The surface this nanobody covers is a stretch of helix and the loop that follows it, together with part of another helix and the tip of the chain. It mixes greasy side chains with lysines and polar groups. It belongs to a bacterial protein containing a methylated-DNA-[protein]-cysteine S-methyltransferase DNA binding domain.

Target: MKDLIEEIPKTMEKFMGCAGKMVKPSPNTVADLIANIHSGELATITQLRAQLANDFEVQTACPAAIMKSLVILSKSNPDAPYWRVIKNKGELIAKFPGGLLQHAQLLENEGLKIDPNKKTPVVIDFKSKLSTAFS

Starting nanobody: EVQLVESGGGLVQAGGSLRLSCAASGSISSIIVMGWYRQAPGKQRVVVASILSDGGAYYSNSVKGRFTISRDNAKNTVYLQMNSLKPEDTAVYYCWLFDDDLADYWGQGTQVTVSS

Structure prediction before any mutation:
Amino acid sequence: MKDLIEEIPKTMEKFMGCAGKMVKPSPNTVADLIANIHSGELATITQLRAQLANDFEVQTACPAAIMKSLVILSKSNPDAPYWRVIKNKGELIAKFPGGLLQHAQLLENEGLKIDPNKKTPVVIDFKSKLSTAFS
Amino acid sequence: EVQLVESGGGLVQAGGSLRLSCAASGSISSIIVMGWYRQAPGKQRVVVASILSDGGAYYSNSVKGRFTISRDNAKNTVYLQMNSLKPEDTAVYYCWLFDDDLADYWGQGTQVTVSS
Repeated sequence: MKDLIEEIPKTMEKFMGCAGKMVKPSPNTVADLIANIHSGELATITQLRAQLANDFEVQTACPAAIMKSLVILSKSNPDAPYWRVIKNKGELIAKFPGGLLQHAQLLENEGLKIDPNKKTPVVIDFKSKLSTAFS
Repeated sequence: EVQLVESGGGLVQAGGSLRLSCAASGSISSIIVMGWYRQAPGKQRVVVASILSDGGAYYSNSVKGRFTISRDNAKNTVYLQMNSLKPEDTAVYYCWLFDDDLADYWGQGTQVTVSS
């Protein structure tokens, strides 16, 4: 799989928040990107999208393509730190192997605290743990 | 319906070589990843090697430098060349693929036994 640069369809501009071009990153590109997230740190999908948009000189990155690449990495390259990626409000990602419980365990092993009292678990104080490697 | 047909397993002396192959057939959409997992007795199934459709390969640390994965996209076939085999490589090896609908498909497994 290779990185794809596509025009944002006019029907998708409101959802994407812009017009122009987007990148659909490959698993290798996402692996290289998330390698910068160290143990005890996190990155949101929004942070990854912004960095990819900058790196590829396009207006945005496709969030579905990022998620697909993370799921592929979680199964094909378990050394890539896919578990350090969270959703934009600090939510864990159910699509990872072992579901929300395993995602929580991987993060807890790295000293992060998870709020168990929500339908989708959230990293407590996640903003303070966001990596500074991204824009 | 997707079918994975594995071949090439067997019994080999330590230091020897084996070549696994696995052909995918049936109603296959776009195959993103092919590869092998292995399961040793009493252990969980773990990835050994995987290869993306563009040729990007991953190897677990225990097999780097000894195993080589390759694929033939036209034949939907993945190969694992296993050199310098060790008794620790003894396991059932499962062919695996992952499609662009995020579905996994598994072979039935082939036994690899490495004697000292």

Every structure and binding effect here comes from computation, not experiment. Numbering is sequential along each chain rather than by an antibody scheme. All mutations are in the nanobody, and each mutant is built on the running best and compared with it.

What does Ser50Asp/Asp54Thr do in CDR2?

Result: Predicted binding is weaker, and no reliable pose emerges. Ser50 had rested against target Ser76 and hydrogen-bonded to its backbone, while Asp54 bonded to the backbone of target Met1. A charge may fit poorly at position 50, though either mutation could be responsible.

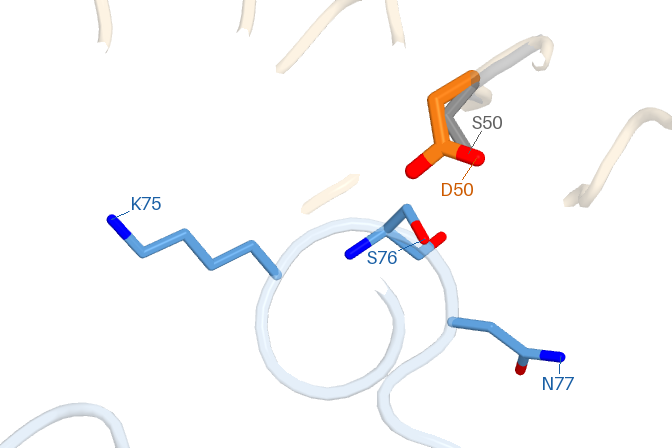
Ser50Asp laid onto the earlier pose near target Lys75, Ser76 and Asn77, with the old side chain gray, the new one orange and target residues blue. These views use one predicted model apiece and draw its polar contacts as dashes; only those that persist from model to model count as bonds in the text.

How about Ile32Val/Gly56Tyr, in CDR1 and CDR2?

Result: The pair is predicted to boost binding and becomes the running best. Val32 keeps isoleucine's contacts with target Met1 and Ile72. Tyr56 lies against target Asn28, which glycine only grazed, and binder Leu102 picks up target Val71. The extra coverage plausibly helps.

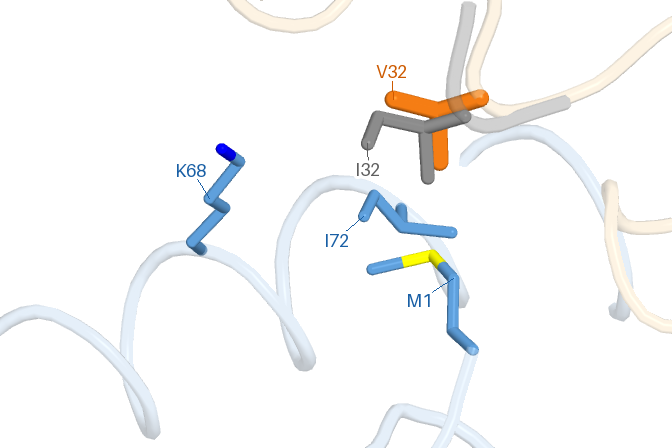
Ile32Val with target Met1, Lys68 and Ile72.

What comes of Ser50Tyr/Asp100Asn, in CDR2 and CDR3?

Result: This mutant is far inferior by the score, with no trustworthy pose. Tyrosine may crowd the spot where Ser50 meets target Ser76. Asparagine also lacks the charge for the salt bridge that Asp100 makes to target Lys68 in the running best.

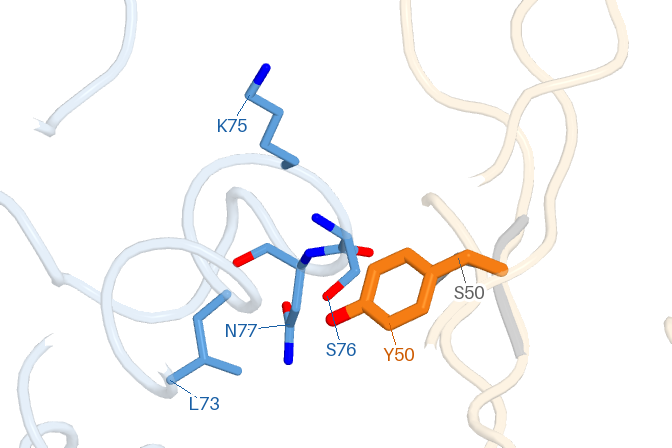
Ser50Tyr overlaid on the earlier pose, near target Lys75, Ser76 and Asn77.

What happens with Val32Ile/Asp100Leu?

Result: It is expected to be a weaker binder, and its placement is uncertain. Isoleucine already fitted at position 32 in the starting design, so suspicion falls on Leu100, which offers target Lys68 a hydrocarbon in place of an opposite charge.

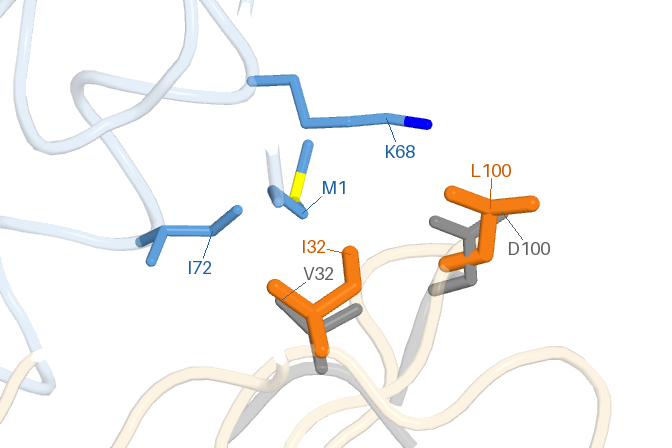
Val32Ile/Asp100Leu with target Met1, Lys68 and Ile72.

Where does Ser50Arg/Tyr58Asn lead?

Result: Predicted binding is much weaker, without a dependable pose. Tyr58 had stretched along target Ser76 through Asp79, hydrogen-bonding to the latter. Asparagine is probably too short for that, and arginine would bring bulk and positive charge near target Lys75.

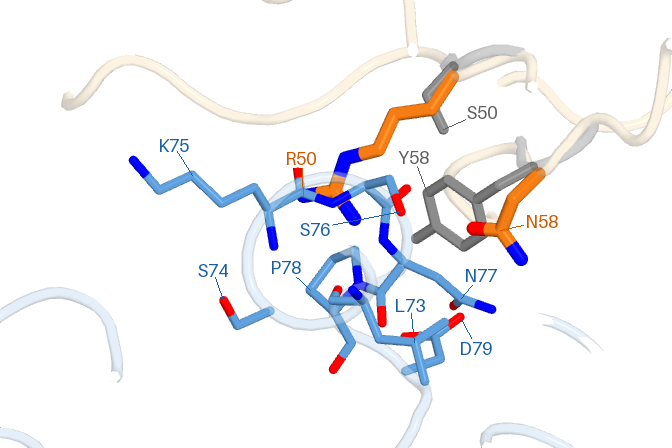
Ser50Arg/Tyr58Asn superimposed on the earlier pose, beside target Lys75 through Asp79.

How does Ser50Asp/Asp100Glu fare?

Result: It is predicted to diminish binding sharply, and the pose is unresolved. Glutamate retains the charge that pairs with target Lys68, although on a longer arm. The likelier trouble is again aspartate in Ser50's place against target Ser76.

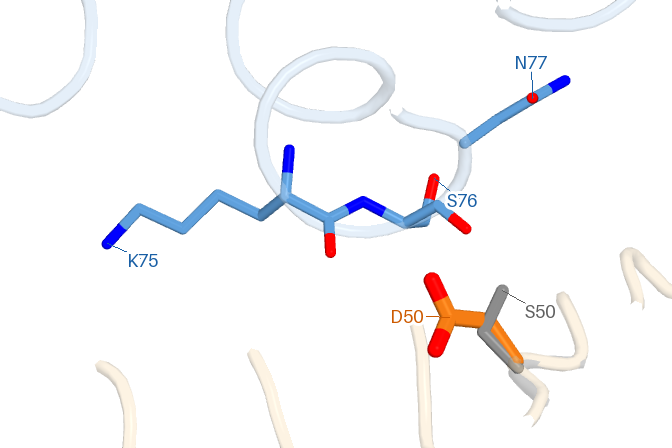
Ser50Asp placed on the earlier pose, with target Lys75, Ser76 and Asn77.

What about Ser50Phe/Ser53Met/Tyr58Ser, all in CDR2?

Result: By the score it is greatly inferior, and no convincing complex forms. Ser53 only brushed target Met1, so it had little contact to lose. The other mutations remove both Ser50's hydroxyl beside target Ser76 and Tyr58's ring along the target loop.

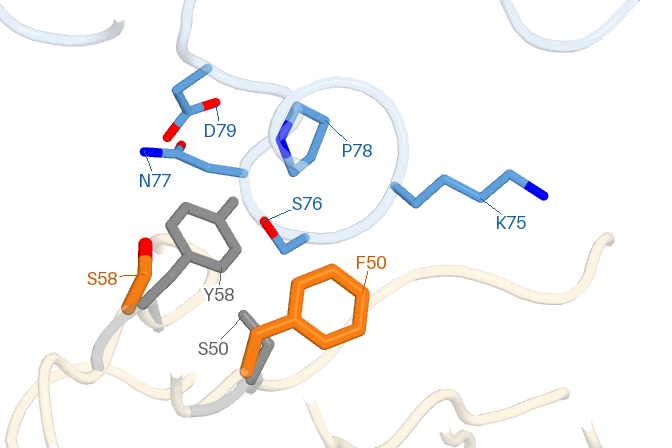
Ser50Phe/Tyr58Ser laid over the earlier pose, near target Lys75 through Asp79.

What is the effect of Ser53Phe/Tyr58Leu?

Result: A much weaker binder is expected, with no settled pose. Leucine is hydrophobic but lacks the flat face and hydroxyl that tyrosine presented to target Ser76 through Asp79. A bulky Phe53 near target Met1 could also interfere.

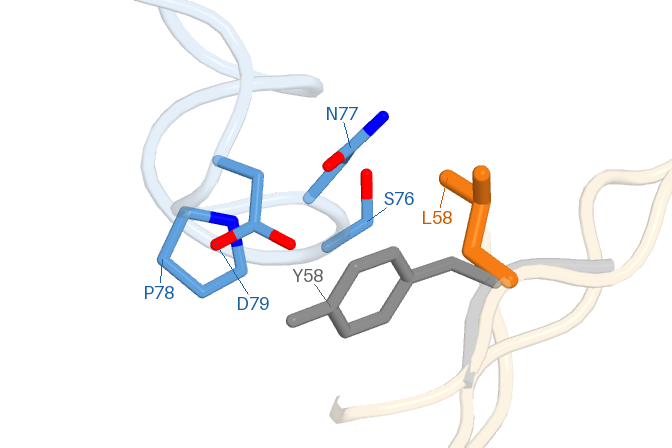
Tyr58Leu set on the earlier pose, beside target Ser76 through Asp79.

And Tyr58Gln/Asp100Trp?

Result: Predicted binding is far weaker, and the nanobody cannot be placed reliably. The mutant gives up both the ring on the target loop and the charge facing target Lys68, so the losses cannot be separated.

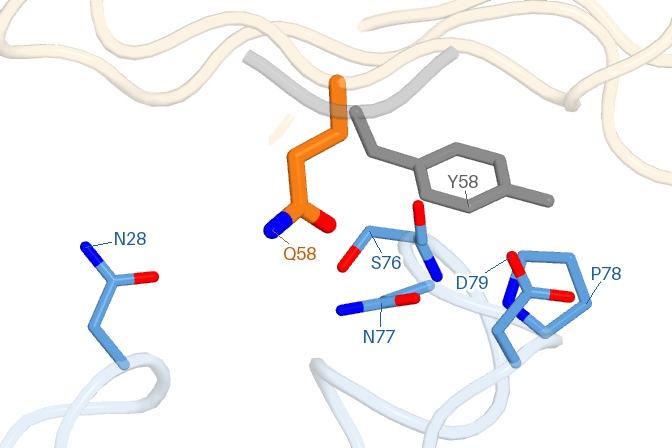
Tyr58Gln with target Asn28 and Ser76 through Asp79.

What follows from Asp54Asn/Phe98Pro/Asp104Ser?

Result: The trio is predicted to diminish binding greatly, leaving the pose in doubt. Phe98 had covered target Val71, Ile72 and Lys75, and Asp104 formed a salt bridge with that lysine. Proline may distort CDR3, serine cannot pair charges, and Asn54 alters a partner of target Met1.

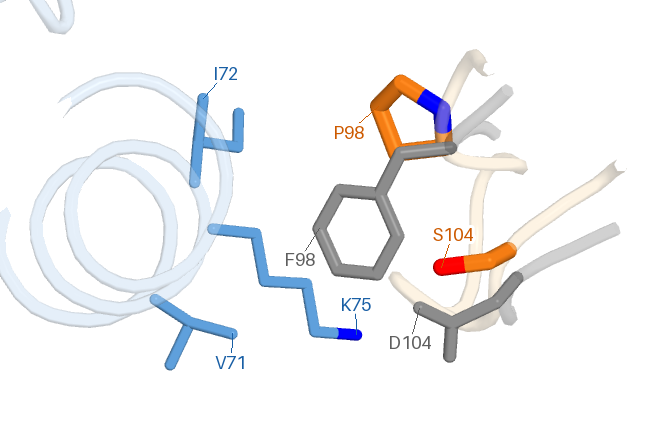
Phe98Pro/Asp104Ser with target Val71, Ile72 and Lys75.

How does Leu52Tyr/Tyr58Phe/Phe98Leu turn out?

Result: Predicted binding is much stronger, making this the running best. Leu52 touched only target Pro27, whereas Tyr52 also reaches Met1 and Ile72 and hydrogen-bonds to Ser76. Phe58 touches just target Asn77, and binder Lys64 gains a salt bridge to target Asp79. Leu98 holds target Ile72 and Lys75. Binder Val32, Val33 and Asp54 lose some packing. Tyr52's blend of ring and hydroxyl is an appealing explanation, but it is not tested alone.

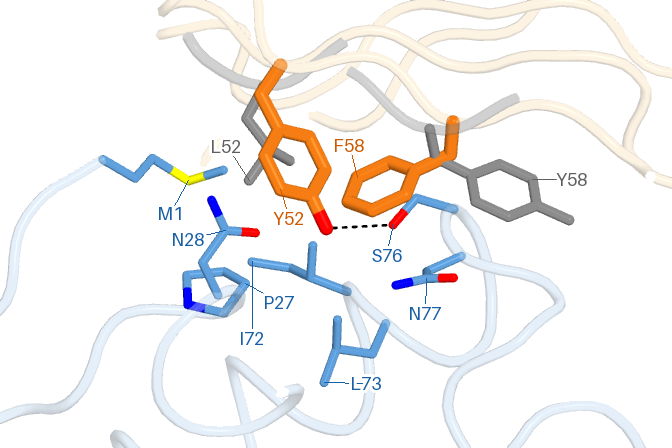
Leu52Tyr/Tyr58Phe with target Met1, Pro27, Ile72, Ser76 and Asn77.

What does Phe58Ala/Leu102Phe bring?

Result: It is far inferior by the score. Ala58 still touches target Asn77, and Phe102 keeps leucine's partners, target Lys68, Val71 and Ile72. However, binder Leu98 leaves target Ile72, and Asp100 loses its backbone hydrogen bond to target Lys68. The larger Phe102 may unsettle CDR3, while alanine offers less surface.

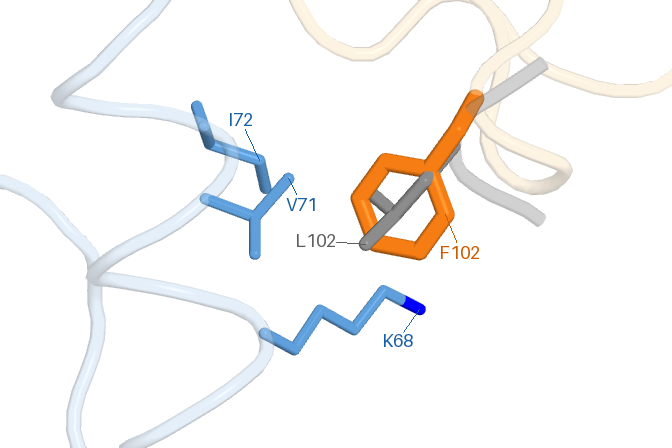
Leu102Phe against target Lys68, Val71 and Ile72.

What happens under Tyr52Leu/Phe58Tyr/Leu98Ile?

Result: This is expected to be a weaker binder. Leu52 retreats to target Pro27 alone, and Ile98 keeps target Lys75 but loses Ile72. Tyr58 regains target Pro78 and Asp79, while binder Lys64's salt bridge disappears. Thinner coverage of target Ile72 may contribute.

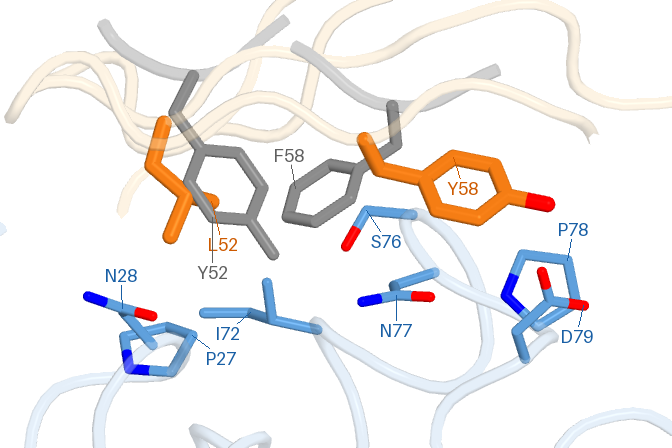
Tyr52Leu/Phe58Tyr with target Pro27, Ile72 and Ser76 through Asp79.

How about Val33Ala/Ala103Arg, in CDR1 and CDR3?

Result: The mutant is superior by the score and is carried forward. Val33 only skimmed target Ile72 and Ser76, and neither new residue makes a lasting target contact. Binder Val32 regains its packing on target Met1 and Ile72, perhaps because its neighbor is smaller. Direct contacts do not explain the gain.

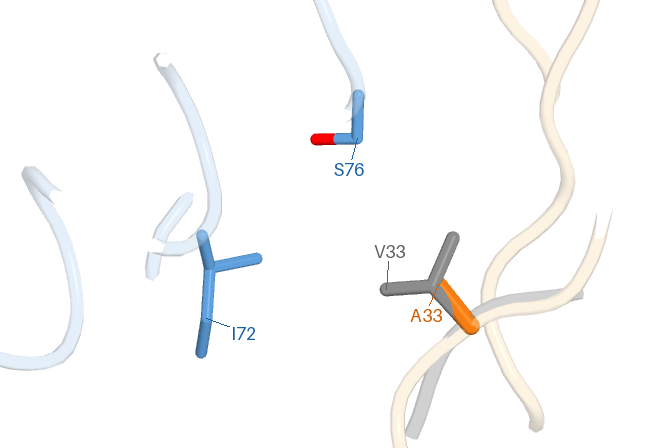
Val33Ala near target Ile72 and Ser76.

What comes of Tyr52Lys/Asp100Asn?

Result: Predicted binding is weaker. Lys52 keeps target Met1 and Pro27 but loses Ile72 and the hydrogen bond to Ser76. Asn100 hydrogen-bonds to target Lys68 without the salt bridge, and binder Lys64's bridge goes too. The pose survives, which suggests that tyrosine was the greater problem in Ser50Tyr/Asp100Asn.

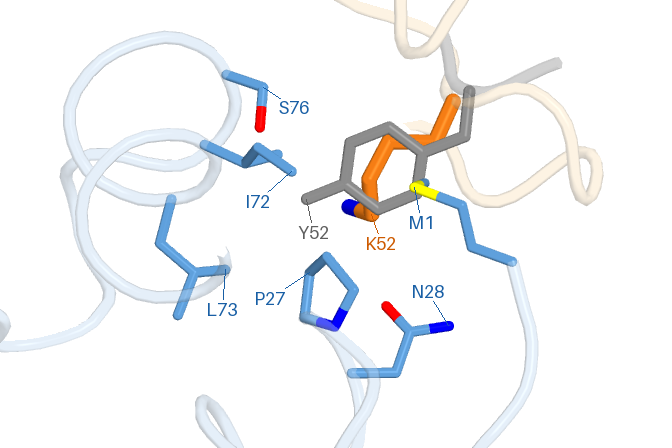
Tyr52Lys with target Met1, Pro27, Ile72 and Ser76.

How does Phe58Asp/Leu98Gln fare?

Result: A far weaker binder is expected, and no credible pose appears. Aspartate replaces the ring on target Asn77 and may repel target Asp79. Glutamine puts a polar group where leucine met target Ile72 and Lys75.

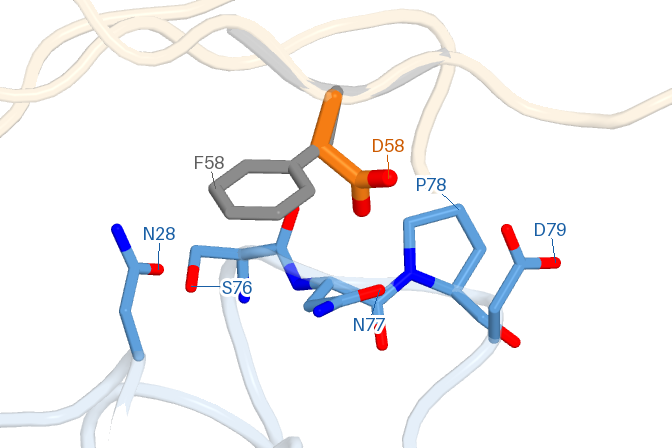
Phe58Asp overlaid on the earlier pose, near target Ser76 through Asp79.

What does Phe58Tyr/Leu98Gln do?

Result: It is predicted to diminish binding substantially, although it holds a pose. Tyr58 spans target Ser76 through Asp79 and hydrogen-bonds to Asp79, displacing or at least coinciding with the loss of binder Lys64's bridge. Gln98 hardly reaches target Ile72 and Lys75. Since Tyr58 served in earlier running bests, lost hydrophobic packing at position 98 is the likelier cause.

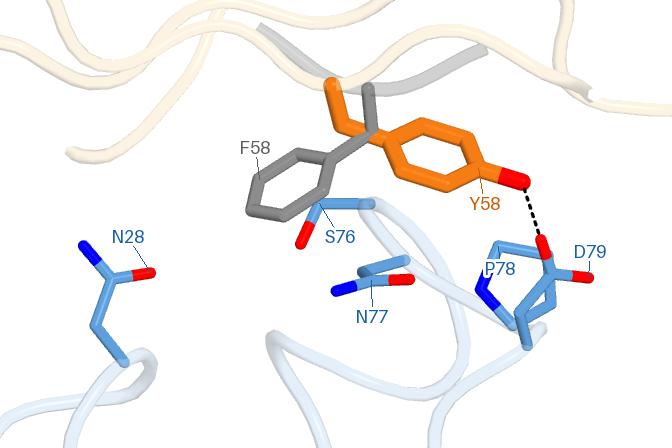
Phe58Tyr with target Asn28 and Ser76 through Asp79.

The overall best is the Val33Ala/Ala103Arg mutant, which carries Ile32Val/Val33Ala/Leu52Tyr/Gly56Tyr/Tyr58Phe/Phe98Leu/Ala103Arg relative to the start. Its predicted binding is much stronger than the starting design's, and its interface is modelled with confidence.

Final nanobody: EVQLVESGGGLVQAGGSLRLSCAASGSISSIVAMGWYRQAPGKQRVVVASIYSDGYAFYSNSVKGRFTISRDNAKNTVYLQMNSLKPEDTAVYYCWLLDDDLRDYWGQGTQVTVSS

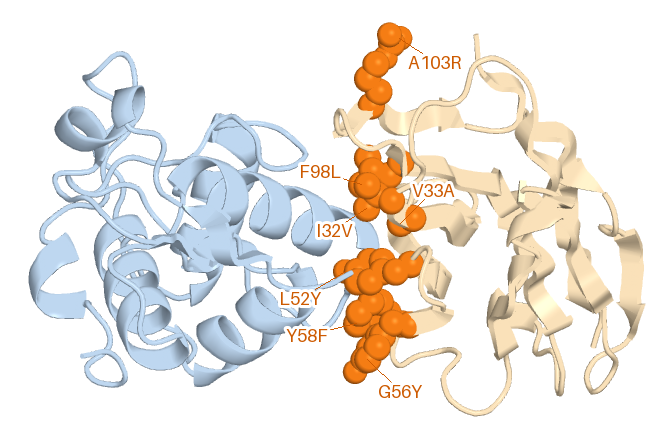
The whole final complex, with the target pale blue, the nanobody pale orange and side chains that differ from the start as orange spheres.

The predictions favor hydrophobic cover for target Val71, Ile72 and the stem of Lys75, shared among binder Val32, Trp96, Leu98 and Leu102. They favor opposite charges around it: binder Asp100 for target Lys68, Asp104 for Lys75 and Lys64 for Asp79. Target Ser76 suits hydroxyl partners, the small Ser50 and the far-reaching Tyr52. Binder Tyr56 and Phe58 lay rings against target Asn28 and Asn77, while Tyr37 and Asp54 hydrogen-bond to the target's backbone.

The changes to avoid, bearing in mind that each came with other mutations, are bulk or charge at binder position 50, loss of the ring at 52 or 58, glutamine or proline at 98, and removal of the acids facing the target's lysines.